# Fitting a nanobody to a Bacteroidota carrier domain

The site on this carrier domain-containing protein from Bacteroidota mixes greasy side chains with acidic groups and exposed loop backbone. A binder has to cover the nonpolar surface without leaving polar groups buried and unpaired.

Target sequence: MDILNLIYESIDEINLDLESGKQIEKREDAILFGANSNLDSMGLVNLITIVEQKIEDITGEFISIADERAMSMEYNPFSDVSSLKKHVEMLLDENKN

Starting nanobody: QVQLQESGGGLVQPGGSLRLSCAASGSLSKDSMMGWYRQPPGKQREWVATIIGESYTLYADSVKGRFAISRDNAKNTVYLQMNDLKPEDTAVYYCNADVGHWWSWGQGTQVTVSS

Predicted starting complex, target first:
Amino acid sequence: MDILNLIYESIDEINLDLESGKQIEKREDAILFGANSNLDSMGLVNLITIVEQKIEDITGEFISIADERAMSMEYNPFSDVSSLKKHVEMLLDENKN
Amino acid sequence: QVQLQESGGGLVQPGGSLRLSCAASGSLSKDSMMGWYRQPPGKQREWVATIIGESYTLYADSVKGRFAISRDNAKNTVYLQMNDLKPEDTAVYYCNADVGHWWSWGQGTQVTVSS
């Protein structure tokens, strides 16, 4: 599974509802949430939901990405694409075992 | 820069209730992610609950159904309503909020559940 591409496809869906000047860039260092982000809290929740749905569509199993591990990290894994990718990769690796 | 101040801790009997408050000073977005954590005696700090924006809430399994997180953006305050408290809930409770990539933390408030 290409996690980075899955995140980019999720961003594409979010961007359908955003004004052209407020769209989220599809880059590993793109800011998703927090200061200077174009994404409000509802946008973040929608992005989380879309990512979870795409994972379930591929794997047949629902995996929450807004879980205890995410909330226990030293930083906010939802703040940017790279951090989210790493978190999703970790969760999927744990599920294989 | 955001500073967080917890209050409302204390001593309570098993089965009792407490409401914790966490007041933010400085700029905190209504869309921010805020949470509650606790550090039991001799253990690592553990996640309790998170609120994203005004109404999207998440809970650790150990507190689900007993605790409720909420926020009042007019007061820049997040709350943790704790019901049906158990001795295992004894801990220092911390709030946090996202500040860009990193979390900002409060100083903590002690909750002790004991007969």

All structures and outcomes here come from a prediction model, not from laboratory measurement. Numbering is sequential along each chain, rather than by an antibody scheme. Every substitution is in the binder's CDR loops, and each mutant is compared with the baseline, the best design so far.

## Mutant 1

What do p.Asp31Phe and p.Ser32Tyr in CDR1 do alongside p.Trp103Phe in CDR3?

Prediction: The mutant ranks far lower, and the model cannot place it reliably. Ser32 only grazes the target, but Asp31 hydrogen-bonds to target Ser41, and Trp103 to the backbone of target Met73 and Tyr75. Phenylalanine side chains can replace neither set of bonds, though no single substitution can be blamed.

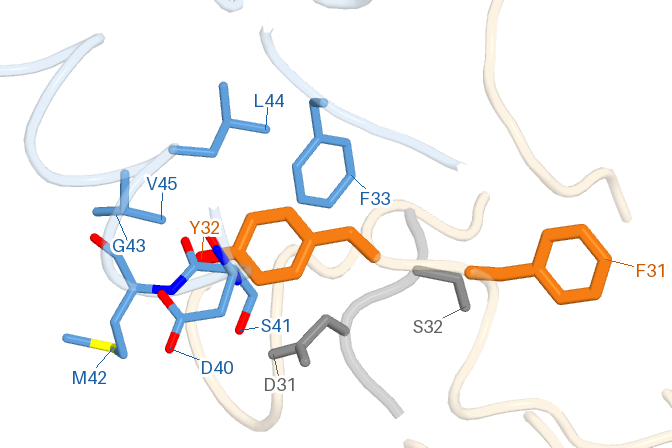
p.Asp31Phe and p.Ser32Tyr overlaid on the baseline pose near target Phe33, Asp40 and Ser41, with old side chains gray, new ones orange and the target blue. In every panel, a dashed line is a polar contact in that particular model; only those that persist from model to model count as bonds in the text.

## Mutant 2

How does p.His101Gly in CDR3 fare?

Prediction: Computed binding goes down. His101 rests against target Tyr75, pairs backbones with Asn76 and hydrogen-bonds to Ser79 and Asp80. Glycine keeps no lasting contact, suggesting that the side chain also steadies the backbone pairing.

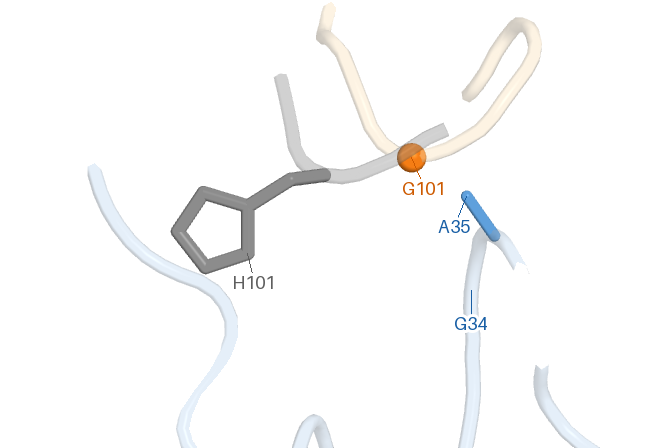
p.His101Gly near target Gly34 and Ala35, with the old binder overlaid on the new pose.

## Mutant 3

What does p.Trp103Phe do alone?

Prediction: It is a poorer predicted binder. Without tryptophan's ring NH, the hydrogen bonds to target backbone vanish, and of target Glu74, Tyr75 and Asn76, only Asn76 stays in contact. Binder His101 also loses contacts, so the larger ring may support its neighbours.

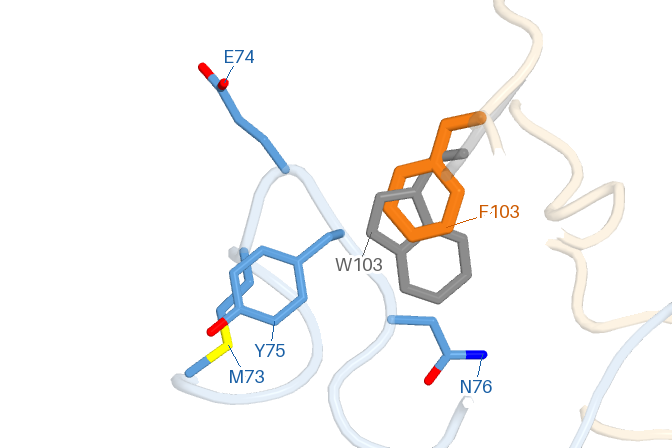
p.Trp103Phe beside target Met73, Glu74, Tyr75 and Asn76.

## Mutant 4

What follows from adding a methyl group to CDR3 with p.Gly100Ala?

Prediction: The modelled interaction gets weaker. Gly100 lightly brushes target Ala35, Asn76 and Ser79; alanine brushes only Ala35. Binder Asp98 gains a hydrogen bond to target Asn76, but His101 loses target Asp80 and Trp103 loses target Tyr75. The loop may need glycine's flexibility.

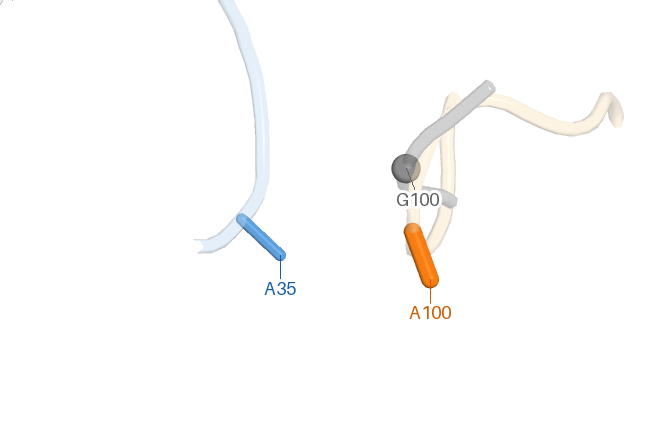
p.Gly100Ala near target Ala35.

## Mutant 5

How does p.Leu58Val in CDR2 compare?

Prediction: It comes out behind in the prediction. Leucine sits against target Ala66, which the shorter valine hardly reaches. Reach seems to matter as well as nonpolar character.

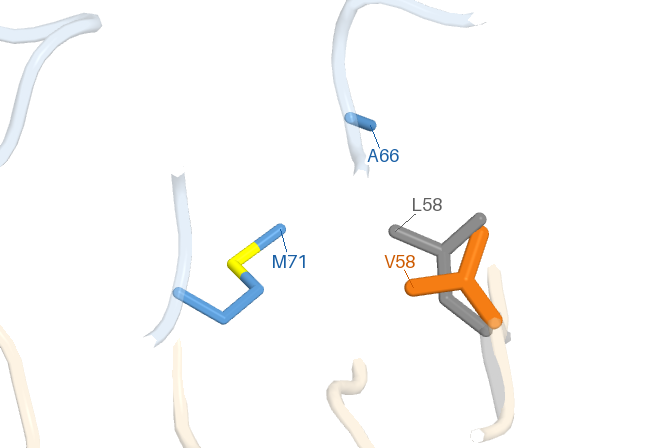
p.Leu58Val near target Ala66 and Met71.

## Mutant 6

What is the effect of p.Gly53Pro in CDR2?

Prediction: Computed binding drops sharply, with no dependable docking. Gly53 only skims target Ser41, so contacts do not explain this. Proline's rigid backbone may distort the loop.

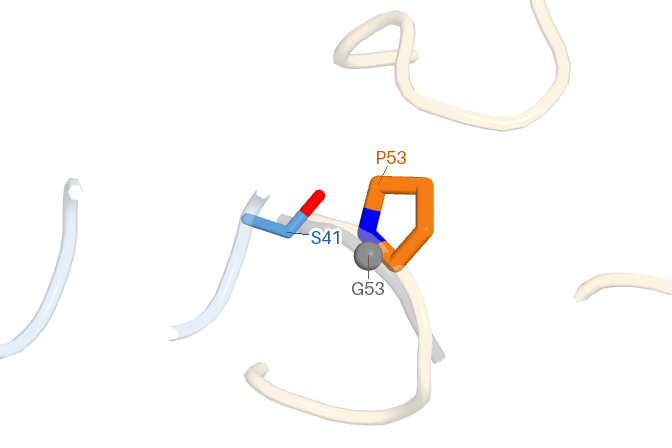
p.Gly53Pro near target Ser41.

## Mutant 7

How do p.Ile52Met and p.Tyr56Phe in CDR2 combine with p.Gly100Ile in CDR3?

Prediction: The mutant ranks much lower, and its placement is uncertain. In the baseline, Ile52 meets target Ser41 and Tyr56 meets target Val45. Since alanine at 100 already ranks lower, bulky isoleucine is a plausible but unproven culprit.

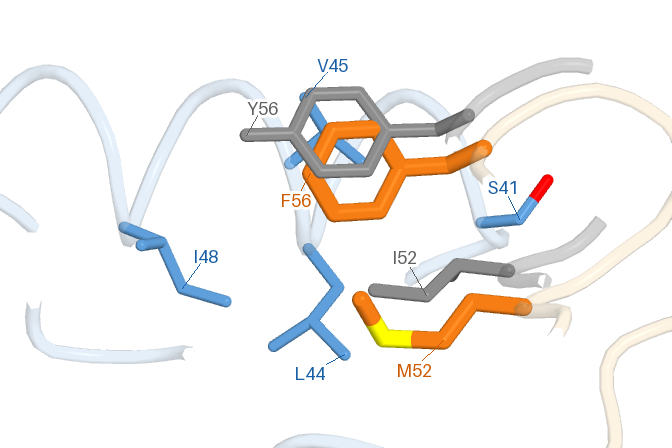
p.Ile52Met and p.Tyr56Phe near target Ser41, Leu44, Val45 and Ile48.

## Mutant 8

What happens with p.Ser32Met, p.Ile52Phe and p.Asp98Asn, one in each CDR?

Prediction: The mutant comes out behind, with no trustworthy modelled arrangement. Beforehand, Ile52 lies against target Ser41, while Ser32 and Asp98 only graze the loop around target Phe33. Two side chains grow and a charge disappears, but their effects cannot be separated.

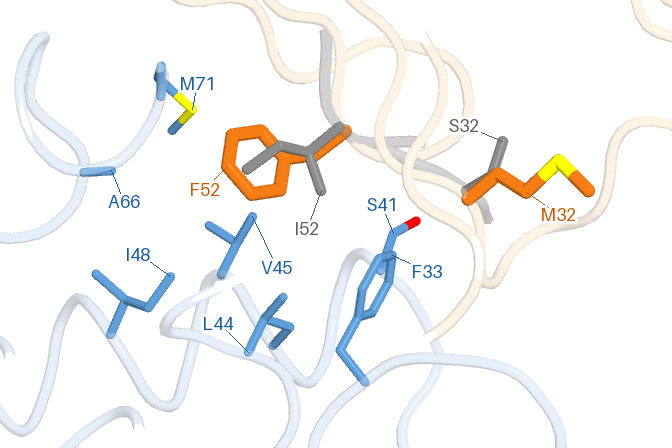
p.Ile52Phe and p.Ser32Met near target Phe33, Ser41, Leu44 and Met71.

## Mutant 9

What do p.Asp31Asn in CDR1, p.Tyr56Trp in CDR2 and p.Trp103Leu in CDR3 do together?

Prediction: The modelled interaction gets stronger, and this becomes the baseline. Asn31 removes a negative charge beside target Asp40 and trades hydrogen bonds with target Ser41 for bonds with Ser37 and Leu39. The broader Trp56 adds target Leu44 and Ala66 to the Val45 contact. Leu103 keeps touching target Glu74 and Tyr75 but forfeits the backbone bonds. Less repulsion and more nonpolar coverage may outweigh that loss.

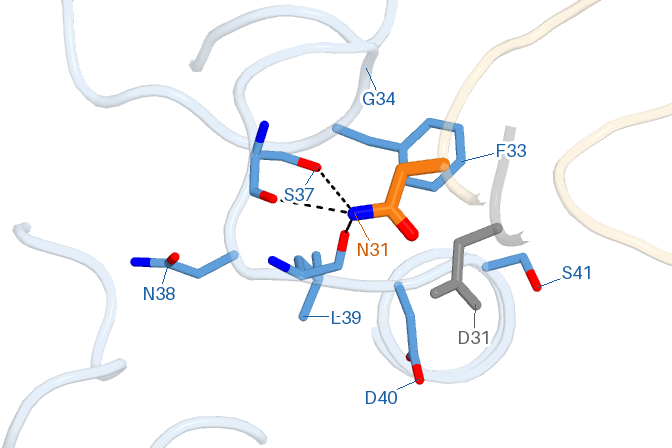
p.Asp31Asn beside target Phe33, Ser37, Leu39 and Asp40.

## Mutant 10

How does p.His101Gly fare on this baseline?

Prediction: It is a far poorer predicted binder. Histidine here touches target Tyr75, pairs backbones with Asn76 and hydrogen-bonds to Ser79 and Ser83. Glycine only brushes Tyr75 and Asn76, again suggesting that a side chain anchors this part of CDR3.

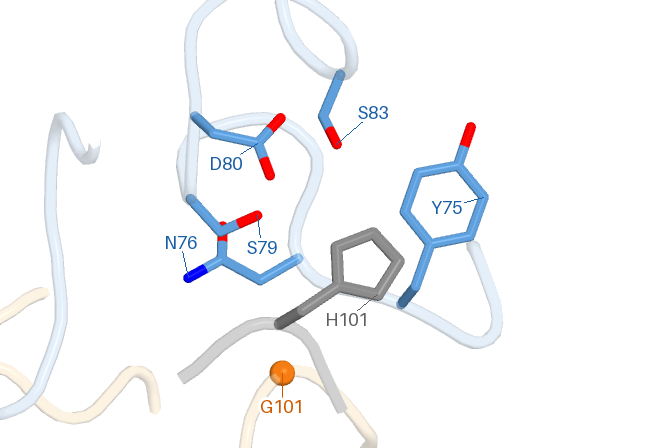
p.His101Gly near target Tyr75, Asn76, Ser79 and Ser83.

## Mutant 11

What comes of p.Ser29Lys in CDR1 with p.His101Lys and p.Leu103Trp in CDR3?

Prediction: The mutant ranks higher, and all three substitutions carry forward. Lys29 touches target Ala35, as serine does. Lys101 gives up histidine's side-chain hydrogen bonds but lies along target Tyr75 and Ser79 and keeps the Asn76 backbone pairing. Trp103 restores the bond to target Met73. Positive charge may also suit this acidic target, although no substitution is isolated.

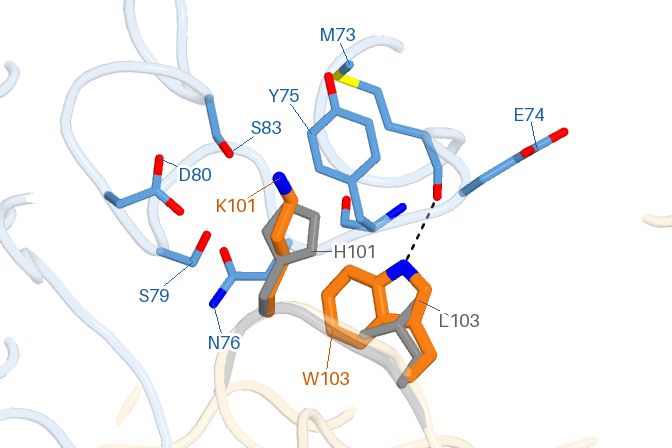
p.His101Lys and p.Leu103Trp beside target Met73, Tyr75, Asn76 and Ser79.

## Mutant 12

How do p.Trp56Gln and p.Leu58Gly in CDR2 fare with p.Gly100Ala in CDR3?

Prediction: Computed binding falls steeply, and the model settles on no clear orientation. Trp56 and Leu58 cover the greasy patch of target Leu44, Val45, Ile48 and Ala66, for which polar glutamine and tiny glycine seem ill suited. Alanine may also disturb Gly100's backbone bond to target Asn76.

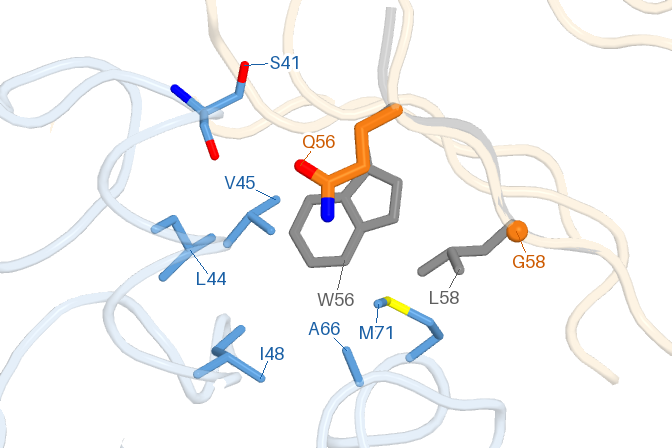
p.Trp56Gln and p.Leu58Gly overlaid on the baseline pose near target Leu44, Val45, Ile48 and Ala66.

## Mutant 13

What do p.Lys29Ile in CDR1 and p.Asp98Glu and p.Gly100Asp in CDR3 do?

Prediction: The mutant comes out far behind. Ile29 still touches target Ala35. The longer Glu98 leaves target Gly34 and the Ala35 backbone bond for Asn76, while Asp100 loses glycine's bond to target Asn76. Binder Lys101 gains a salt bridge to target Asp80, which apparently cannot compensate.

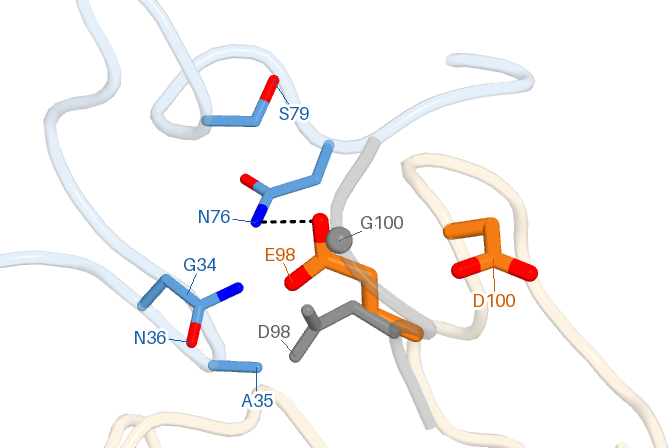
p.Asp98Glu and p.Gly100Asp near target Gly34, Ala35 and Asn76.

## Mutant 14

How does the trio of p.Ser32Gln (CDR1), p.Leu58Gly (CDR2) and p.Asp98Ser (CDR3) compare?

Prediction: It ranks far lower and cannot be positioned with confidence. Glycine removes the side chain touching target Ala66, serine may be too short for Asp98's bond to target Ala35, and glutamine may crowd the target loop that Ser32 skims. Any of these could contribute.

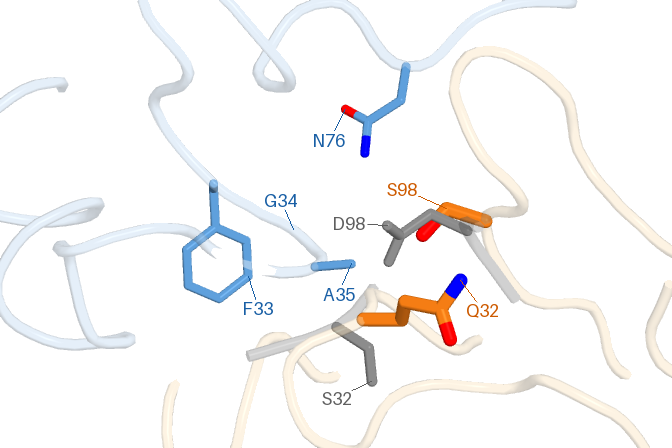
p.Asp98Ser and p.Ser32Gln near target Phe33, Gly34, Ala35 and Asn76.

## Mutant 15

What follows from p.Asn31Gly and p.Ser32Asp in CDR1 with p.Gly100Lys in CDR3?

Prediction: The modelled interaction gets much weaker. Gly31 loses asparagine's bonds to the backbone of target Ala35 and Ser37, Asp32 hardly engages (like serine), and Lys100 loses the bond to target Asn76. Binder Asp98 also releases target Ala35. The salt bridge from Lys101 to target Asp80 reappears, but the grip on the Ala35 loop seems to matter more.

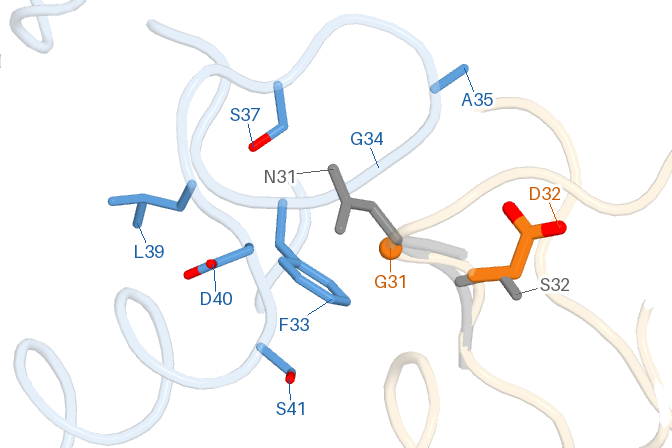
p.Asn31Gly and p.Ser32Asp near target Phe33, Ala35, Ser37 and Asp40.

## Mutant 16

What does p.Ile52Phe in CDR2 do alone?

Prediction: Computed binding goes up, and the substitution is kept. Isoleucine now touches only target Phe33, whereas phenylalanine also reaches Leu44, Met71 and Phe78, apparently filling a nonpolar hollow. Mutant 8 carries the same substitution with other partners on an earlier baseline, so a group's result need not hold for each member.

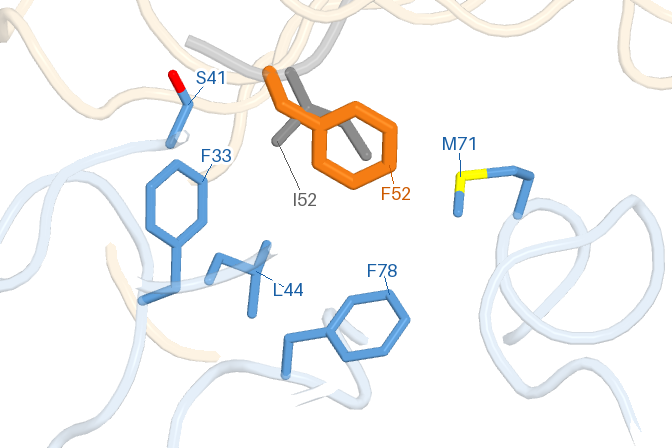
p.Ile52Phe among target Phe33, Leu44, Met71 and Phe78.

## The resulting design

Mutant 16 is the best overall, ranking far higher than the start with a confidently predicted interface. It carries p.Ser29Lys, p.Asp31Asn, p.Ile52Phe, p.Tyr56Trp and p.His101Lys.

Final sequence: QVQLQESGGGLVQPGGSLRLSCAASGSLKKNSMMGWYRQPPGKQREWVATIFGESWTLYADSVKGRFAISRDNAKNTVYLQMNDLKPEDTAVYYCNADVGKWWSWGQGTQVTVSS

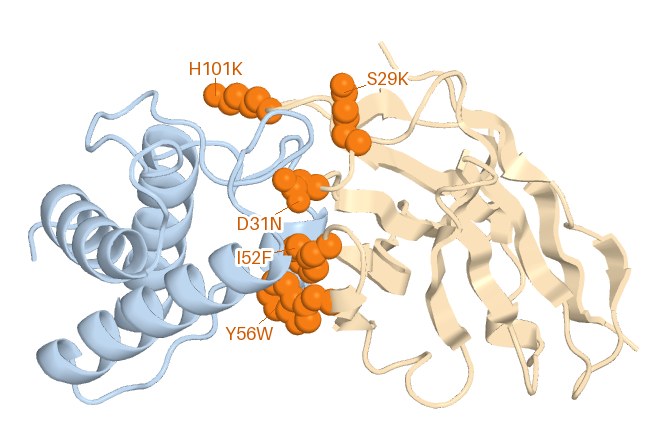
The whole final complex, with the target pale blue, the binder pale orange and side chains that differ from the start as orange spheres.

## What this target wants

The predictions favor large nonpolar side chains over the target's greasy surface: Phe52 in the hollow by target Phe33, Trp56 over target Leu44, Val45 and Ile48, and Leu58 reaching target Ala66. Binder Met33, Tyr37, Trp47 and Thr50 surround target Met71, though none is varied here.

Along the target's loops, they favor hydrogen bonds to backbone from neutral Asn31, Asp98, Gly100, Lys101 and Trp103, with Trp102 against target Tyr75. The evidence for positions 31 and 98, like that for 56, comes only from combined substitutions.

They disfavor proline at 53, a shorter side chain at 58, glycine at 101, phenylalanine at 103 and every replacement tried for Gly100. Negative charge beside target Asp40 is probably best avoided, as is trading backbone bonds for a salt bridge.